# A helical minibinder for short-chain acyl-CoA dehydrogenase

The starting design is a 77-residue minibinder that lays its first helix against a helical surface of its target, a short-chain specific acyl-CoA dehydrogenase from Alphaproteobacteria. All structures here are predicted, and every shift in binding is computed from them rather than measured.

Target sequence: MDFQPTEERRMLADMIGKFIQNDYPLNARLAAGTSALGYCPEAYSTMAQLGLIGALFDEEVGGFGGSGFDIATVFTELGKGLVLEPLNDTALATGYILAQTDQLKLVEQIILGQKRVALGLIENGADYDWGAPETLARQSGAEWHVSGVKTCVKFAHGADAIIVSAQTPSAPGISLFLIEASTAGLAEHPFQTVDGGNACEITLHNTPAQLLGVEGAAYPLIDAAAARATLALCAEALGLMERIKDMTIDYMRTRKQFGSVLGKFQALQHRVAQMLLEIEQAKSAVINAANDLQAPSDERNRAISAAKYSIGRIGCAVAEEAIQLHGGIGMTWEYDLGHFAKRLVMIDHEWGDQDDHLMRFAQS

Starting binder: SKRMRRFGEFSGAEQRQIIAYTARLDELYQEMKALIEKIAVAIFDEDHERLAAVQAQLAEAMNAYNRTLQLLREVQR

This is the structural model for those sequences.
């Protein structure tokens, strides 16, 4: 598949790149990660005003994009900047669910950066099986109440609401519920992740909730949201790898040993060439997944799992090689690189790891 | 769900096309690897003219690879 970015996507990428260069320094990102909220709300609002969230949604729901290539464009640029702000899990994934369940007022607020909605699908002991929640929802009259525990709910602290998956006694299948963050019976246990991000364990005890969509019929919707969130992670990983590559090349152009810069040694040039080849393979996988996002679910999911497997393997290889090429040299360069490498490796543990996606691909 | 056809289930003409496209993909992959090695050298030599030329050659090889892959998938459909 031979894709060139449209003029509009190229302009979007350029605008995001300029924002990162001028207004999103690494030290500010690190400080935001240790703040009480775990991200910078001003940076989040600015990104929304620049159209980064609107690019993730089509015109029918108030956006101006929404294709797999629009998602890939935004998140590739965010990855190059190690952007912390949670546009994937609290805007893209949940905004898609809300758009498909007639919550268009809330979607508008998400697009404008006025609200964030977190997504709680994973439970202790379930690995990456978001299709089998043990969380239970029970109906009393017109009211629903939800009880269960969701693990590693990315950036749930400070979110305005949380979407959770649950079983119901009255229907087979999975249902989705919207819970306002201030609702009685909801408890957060926030923590910082090793990549400098934030997550919560969310405990629900007979918590009032609103059913989204049709009871028992949520799995195709979860599956479609997961595909979009996974594509975004793949694109983010590609952006991280491109930045790591640039750091490595810059390091090798300036660091001298044995009377010459490292970049003059052919053995090291060959190792960089191998890194470049791996990154090109990752790029091809992301392009294929972006293209197939609109395909029927079997074809879509096959391409998504191929991409996620590929960027997991390649991302870990690129991170390790870049660290080795930097050696034990220069605290400043090693320090900066480490943050990019940690995020890149952490992506292999979100929305399924290499083994999970290899299994999903084999079963498709 | 659709099952991919095995090689023996294709016609003789289809089999010849599959073999030819597969060999072409392998040739192009080896060409792309060689070009990427030249790109790494040009980067560290800071030879901007050579870098641009080799990057253009890589783009052409990648386009040919993708076209050939698409043709192969059409035969196997």
């Amino acid at each position: 598949m031979d894709f060139q970015p449209t003029e509009e996507r190229r302009m979007l990428a350029d605008m995001i790149g300029k924002f990162i260069q001028n207004d999103y320094p690494l030290n500010a990102r690190l400080a935001a990660g240790t703040s009480a909220l775990g991200y910078c709300p001003e940076a989040y609002s600015t990104m929304a005003q620049l159209g980064l969230i609107g690019a993730l949604f089509d015109e029918e729901v108030g956006g101006f994009g929404g294709s797999g290539f629009d998602i890939a464009t935004v998140f590739t640029e965010l990855g190059k900047g190690l952007v912390l702000e949670p546009l994937n899990d609290t805007a893209l994934a949940t905004g898609y669910i809300l758009a498909q369940t007639d919550q268009l007022k809330l979607v508008e607020q998400i697009i404008l950066g006025q609200k964030r909605v977190a997504l709680g699908l994973i439970e202790n002991g379930a690995d990456y099986d978001w299709g089998a929640p043990e969380t239970l929802a029970r109906q009393s009259g017109a009211e629903w109440h939800v009880s269960g525990v969701k693990t590693c709910v990315k950036f749930a602290h400070g979110a305005d609401a949380i979407i959770v998956s649950a079983q119901t006694p009255s229907a087979p299948g999975i249902s989705l519920f919207l819970i306002e963050a201030s609702t009685a019976g909801l408890a957060e246990h926030p923590f910082q992740t090793v990549d400098g991000g934030n997550a919560c364990e969310i405990t629900l005890h007979n918590t009032p909730a609103q059913l989204l969509g049709v009871e028992g019929a949520a799995y195709p919707l979860i599956d479609a949201a997961a595909a979009r969130a996974t594509l975004a992670l793949c694109a983010e990983a590609l952006g991280l790898m491109e930045r790591i590559k640039d750091m490595t090349i810059d390091y090798m152009r300036t660091r001298k040993q044995f009377g010459s810069v490292l970049g003059k040694f052919q053995a090291l040039q060959h190792r960089v060439a191998q890194m470049l080849l791996e990154i090109e393979q990752a790029k091809s996988a992301v392009i294929n997944a972006a293209n197939d996002l609109q395909a029927p679910s079997d074809e879509r999911n096959r391409a998504i799992s191929a991409a996620k497997y590929s960027i997991g393997r390649i991302g870990c290889a690129v991170a390790e090689e870049a660290i080795q090429l930097h050696g034990g040299i220069g605290m400043t360069w090693e320090y900066d690189l480490g943050h990019f490498a940690k995020r890149l490796v952490m992506i292999d543990h979100e929305w399924g790891d290499q083994d999970d996606h290899l299994m999903r691909f084999a079963q498709s | 769900s659709k099952r991919m056809r095995r090689f023996g289930e294709f016609s003789g003409a289809e089999q010849r096309q599959i073999i030819a496209y597969t060999a072409r993909l392998d040739e192009l992959y080896q060409e792309m690897k060689a070009l990427i090695e030249k790109i790494a050298v040009a980067i560290f030599d800071e030879d901007h003219e050579r870098l641009a030329a080799v990057q253009a050659q890589l783009a052409e090889a990648m386009n040919a690879y993708n076209r050939t892959l698409q043709l192969l998938r059409e035969v196997q459909r």

On binder helix 1, K33, I36 and A40 cover a patch formed by target A273, L276 and L277. Farther along, I43 touches target I249, and F44 nestles among several target residues nearby. Binder Y29 and E37 form hydrogen bonds with target Q281 and H270, respectively, and D45 forms a salt bridge with target K264.

Each change is made in the binder, and each variant is compared with its parent, the best design up to that point.

## The contact face of helix 1

Q: What does F44G, near the end of helix 1, do?

A: Predicted affinity falls sharply. In the parent, F44 lies against target I249, M252, R253, G263, Q269 and V272 and makes a backbone hydrogen bond with K264. With glycine, the binder cannot be placed on the target with confidence. Removing the ring probably leaves a partly hydrophobic pocket empty, and glycine may also loosen the helix. F44 stays.

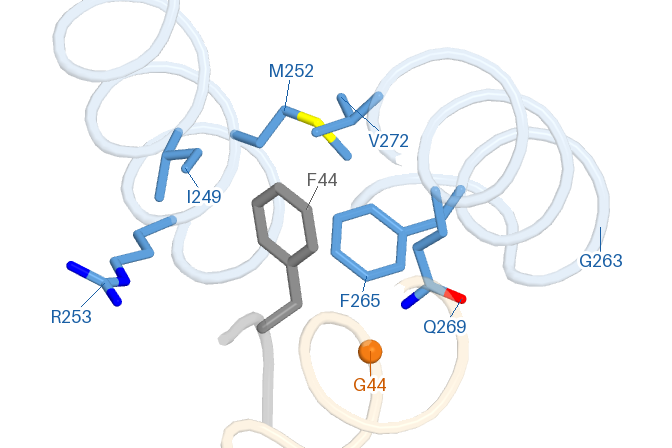
F44G, with the old side chain in gray, the new residue in orange, and target residues including I249, M252, R253 and V272 in blue. Dashes in these pictures mark polar contacts in a single prediction; the text follows the consensus of the predictions, so the two can differ.

Q: How does the charge reversal K33E, in the middle of helix 1, fare?

A: It is predicted to be harmful. K33 rests against target L277, presumably through the hydrocarbon part of its side chain, while the variant has no reliable pose. Glutamate is shorter and may bring its charge too close to the leucine. The parent is kept.

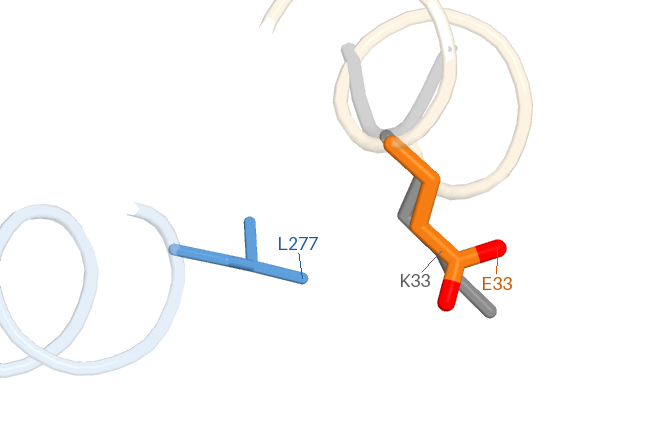
The K33E change, shown with target L277.

## The far end of helix 2

Q: R73K exchanges one positive side chain for another. Does it matter?

A: Computed binding is about the same. R73 has no consistent partner in the parent, whereas K73 forms a hydrogen bond with target N288 and a salt bridge with D292. Elsewhere, binder M62 settles against target E280, and D45 loses its salt bridge with target K264. The gains and the loss may offset each other, and the variant is set aside.

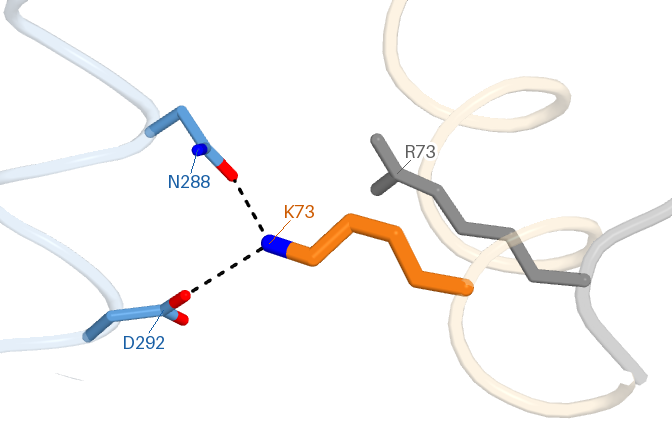
R73K beside target N288 and D292.

## Along helix 1

Q: What follows from placing a larger side chain mid-helix with I36W?

A: The change is predicted to be harmless, but brings no gain. I36 touches target A273, L276 and L277. Tryptophan keeps both leucines and trades A273 for E280, while binder Y29 loses its hydrogen bond to target Q281. The site seems to accept either hydrophobic residue without rewarding extra bulk. I36 is retained.

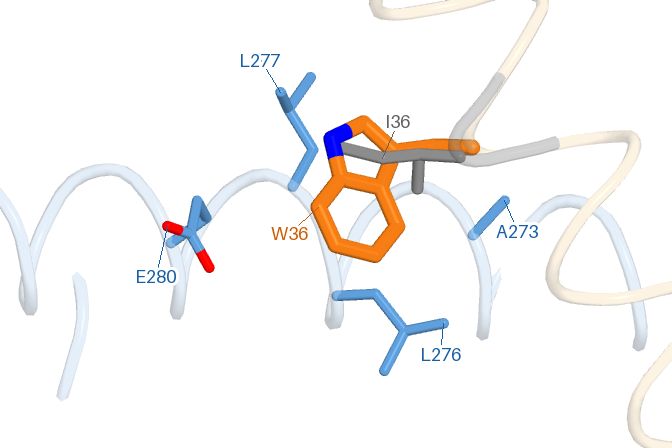
I36W with target A273, L276, L277 and E280.

Q: Y29L puts an aliphatic residue in place of an aromatic one earlier in the helix. What is the result?

A: The variant is predicted to bind worse. Y29 makes a hydrogen bond to target Q281 that a leucine side chain cannot, and the variant's placement is uncertain. Since I36W loses the same bond at no net cost, the ring's shape and reach may matter as well as its hydroxyl. Y29 stays.

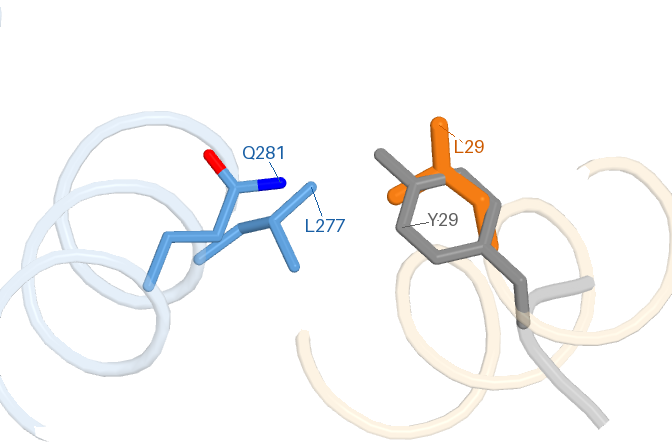
Y29L near target L277 and Q281.

Q: What happens with D45W, at the end of the helix?

A: Computed binding goes down steeply. Tryptophan cannot reproduce the salt bridge from D45 to target K264, and no dependable pose emerges. That bridge also disappears in the harmless R73K variant, so its loss alone is an unlikely explanation. A bulky ring may simply fit poorly here. The change is dropped.

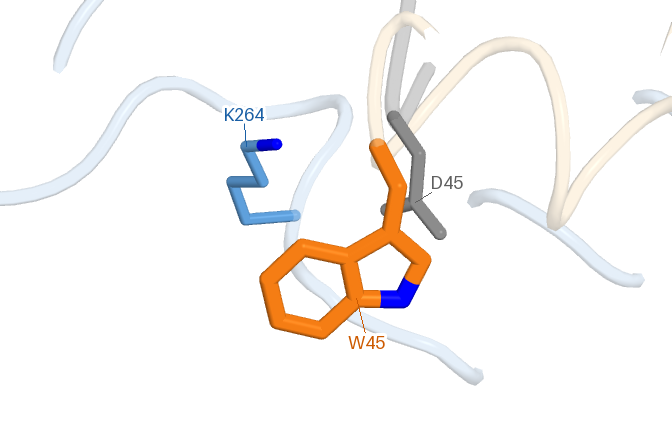
D45W, with the variant laid onto the parent's pose, beside target K264.

Q: How does a small hydrophobic residue do at position 33, in K33V?

A: Predicted affinity falls. The parent's lysine lies along target L277, but the model finds no convincing arrangement with valine. Both valine and glutamate are shorter than lysine, which suggests that reach matters here. Valine is also less suited to a helix. K33 remains.

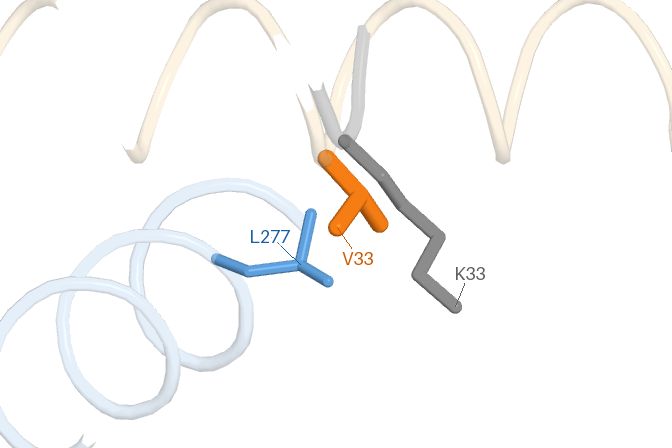
K33V, shown with target L277.

## The middle of both helices

Q: What is the effect of M62S, which puts a small polar residue on helix 2?

A: Predicted affinity rises greatly. Both methionine and serine only graze target E280, so the visible differences lie elsewhere. Binder M32 and I36 now meet E280, and N63 forms a hydrogen bond with target D2. Meanwhile, binder E37 loses contact with target A273, and F44 and D45 lose their polar links to target K264. The smaller side chain plausibly lets both helices settle around E280. This variant becomes the parent.

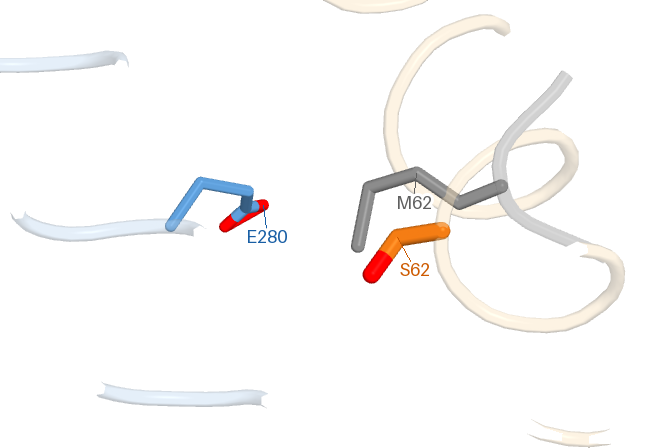
M62S next to target E280.

Q: With S62 in place, what does M32K on helix 1 do?

A: It is predicted to be helpful. M32 simply leans on target E280. Lysine preserves that contact and adds a salt bridge to E280 and a hydrogen bond to target Q281, while binder Y65 comes against target S284. A long chain with a positive tip appears well matched to this acidic spot. M32K is carried forward.

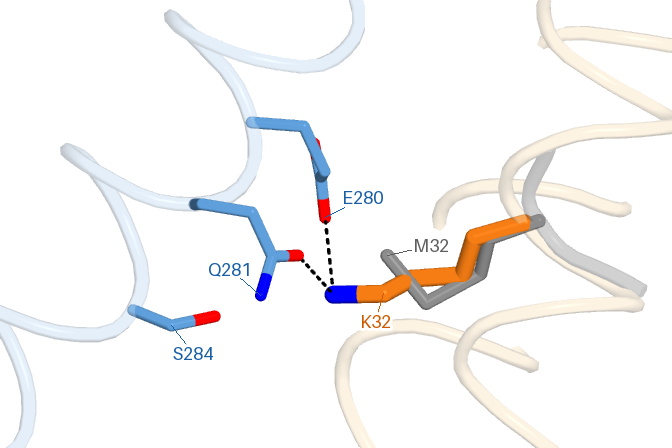
M32K with target E280, Q281 and S284.

Q: What about lengthening a helix 2 side chain with A59K?

A: Predicted affinity holds roughly steady. Alanine just brushes target Q4, and lysine makes fuller contact with it. Q4 is uncharged and sits in a loop near the start of the target chain, where extra contact may be worth little. The parent keeps A59.

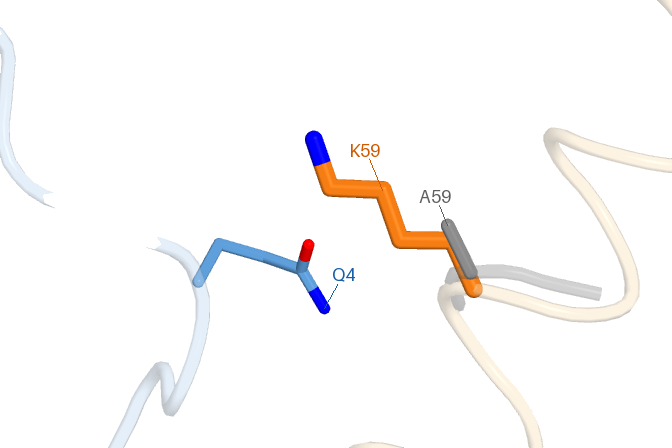
A59K beside target Q4.

Q: How does the design respond to K32H, back on helix 1?

A: It is predicted to bind far worse. Histidine scarcely reaches target E280 and makes neither lysine's salt bridge there nor its hydrogen bond to Q281. Binder Y29 also loses contact with Q281, and the hydrogen bonds from binder S62 to E280 and from N63 to the backbone of target F3 disappear. Shorter and mostly neutral, histidine probably cannot support this network across the two helices. K32 stays.

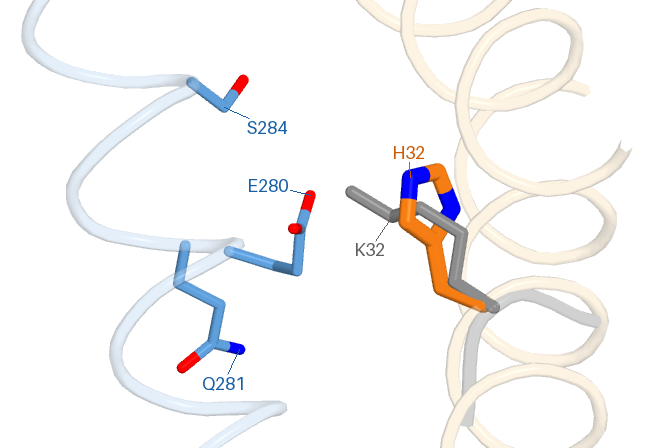
K32H with target E280, Q281 and S284.

## The two ends of the interface

Q: What does R73K do in a parent that carries M62S and M32K?

A: Computed binding goes up. In this parent, R73 already lies against target N288, hydrogen-bonds to it and forms a salt bridge with D292. Lysine keeps both polar interactions without the close packing, and binder Q70 gains contact with target F3. The slimmer side chain may help helix 2 seat itself. Because the same change is neutral in the starting design, its value seems to depend on the surrounding interface. R73K is carried forward.

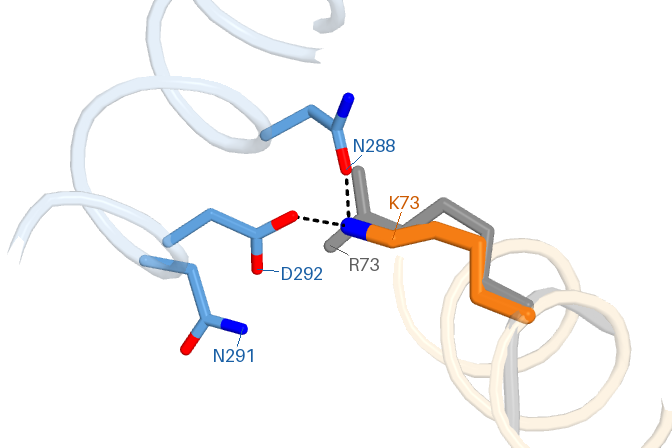
R73K with target N288, N291 and D292.

Q: F44I swaps the ring near the end of helix 1 for a branched hydrophobic side chain. How does it fare?

A: The change is predicted to be very harmful. F44 contacts target I249, M252, R253, G263, Q269 and V272. Isoleucine keeps only Q269 from that set, adding contact with target F265 and a backbone hydrogen bond to K256. Together with F44G, this suggests that the pocket needs the size and flat shape of the ring. F44 is kept.

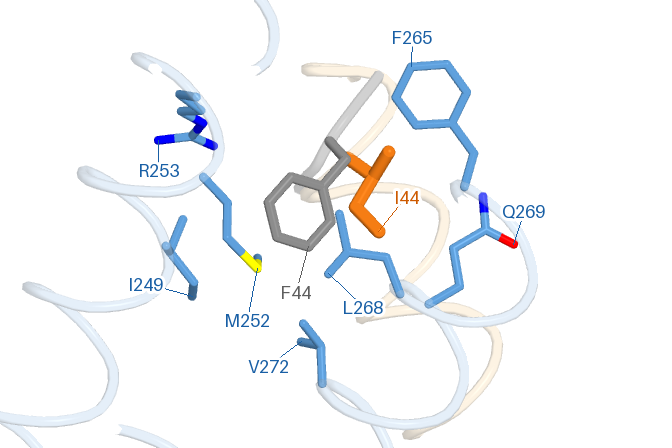
F44I among target I249, M252, R253, F265, L268, Q269 and V272.

## The whole interface

The best design combines M32K, M62S and R73K. It is predicted to bind far better than the starting design, and its interface is modelled with confidence.

Final binder: SKRMRRFGEFSGAEQRQIIAYTARLDELYQEKKALIEKIAVAIFDEDHERLAAVQAQLAEASNAYNRTLQLLKEVQR

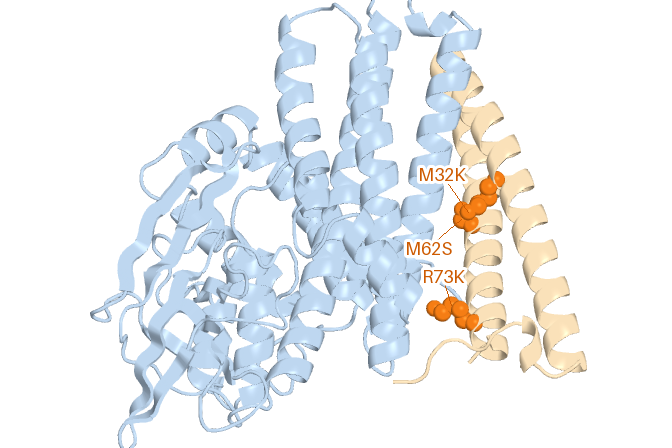
The final complex, with the target in pale blue, the binder in pale orange, and the side chains that differ from the start as orange spheres.

On binder helix 1, the predictions favor phenylalanine at 44 for the pocket around target I249, M252 and V272, and a hydrophobic residue at 36 over target L276 and L277. They also favor tyrosine at 29 and lysine at 33 beside L277, with lysine at 32 to pair with target E280 and Q281.

On helix 2, they favor a small serine at 62 next to target E280 and, once S62 and K32 are present, lysine at 73 facing target N288 and D292. Binder N63, Y65, N66 and Q70 add hydrogen bonds between these sites, though no variant tests them.

Extra bulk at 36 or 59 brings no predicted benefit. The predictions argue against glycine or isoleucine at 44, tryptophan at 45, leucine at 29, glutamate or valine at 33, histidine at 32, and a return to methionine at 32 or 62.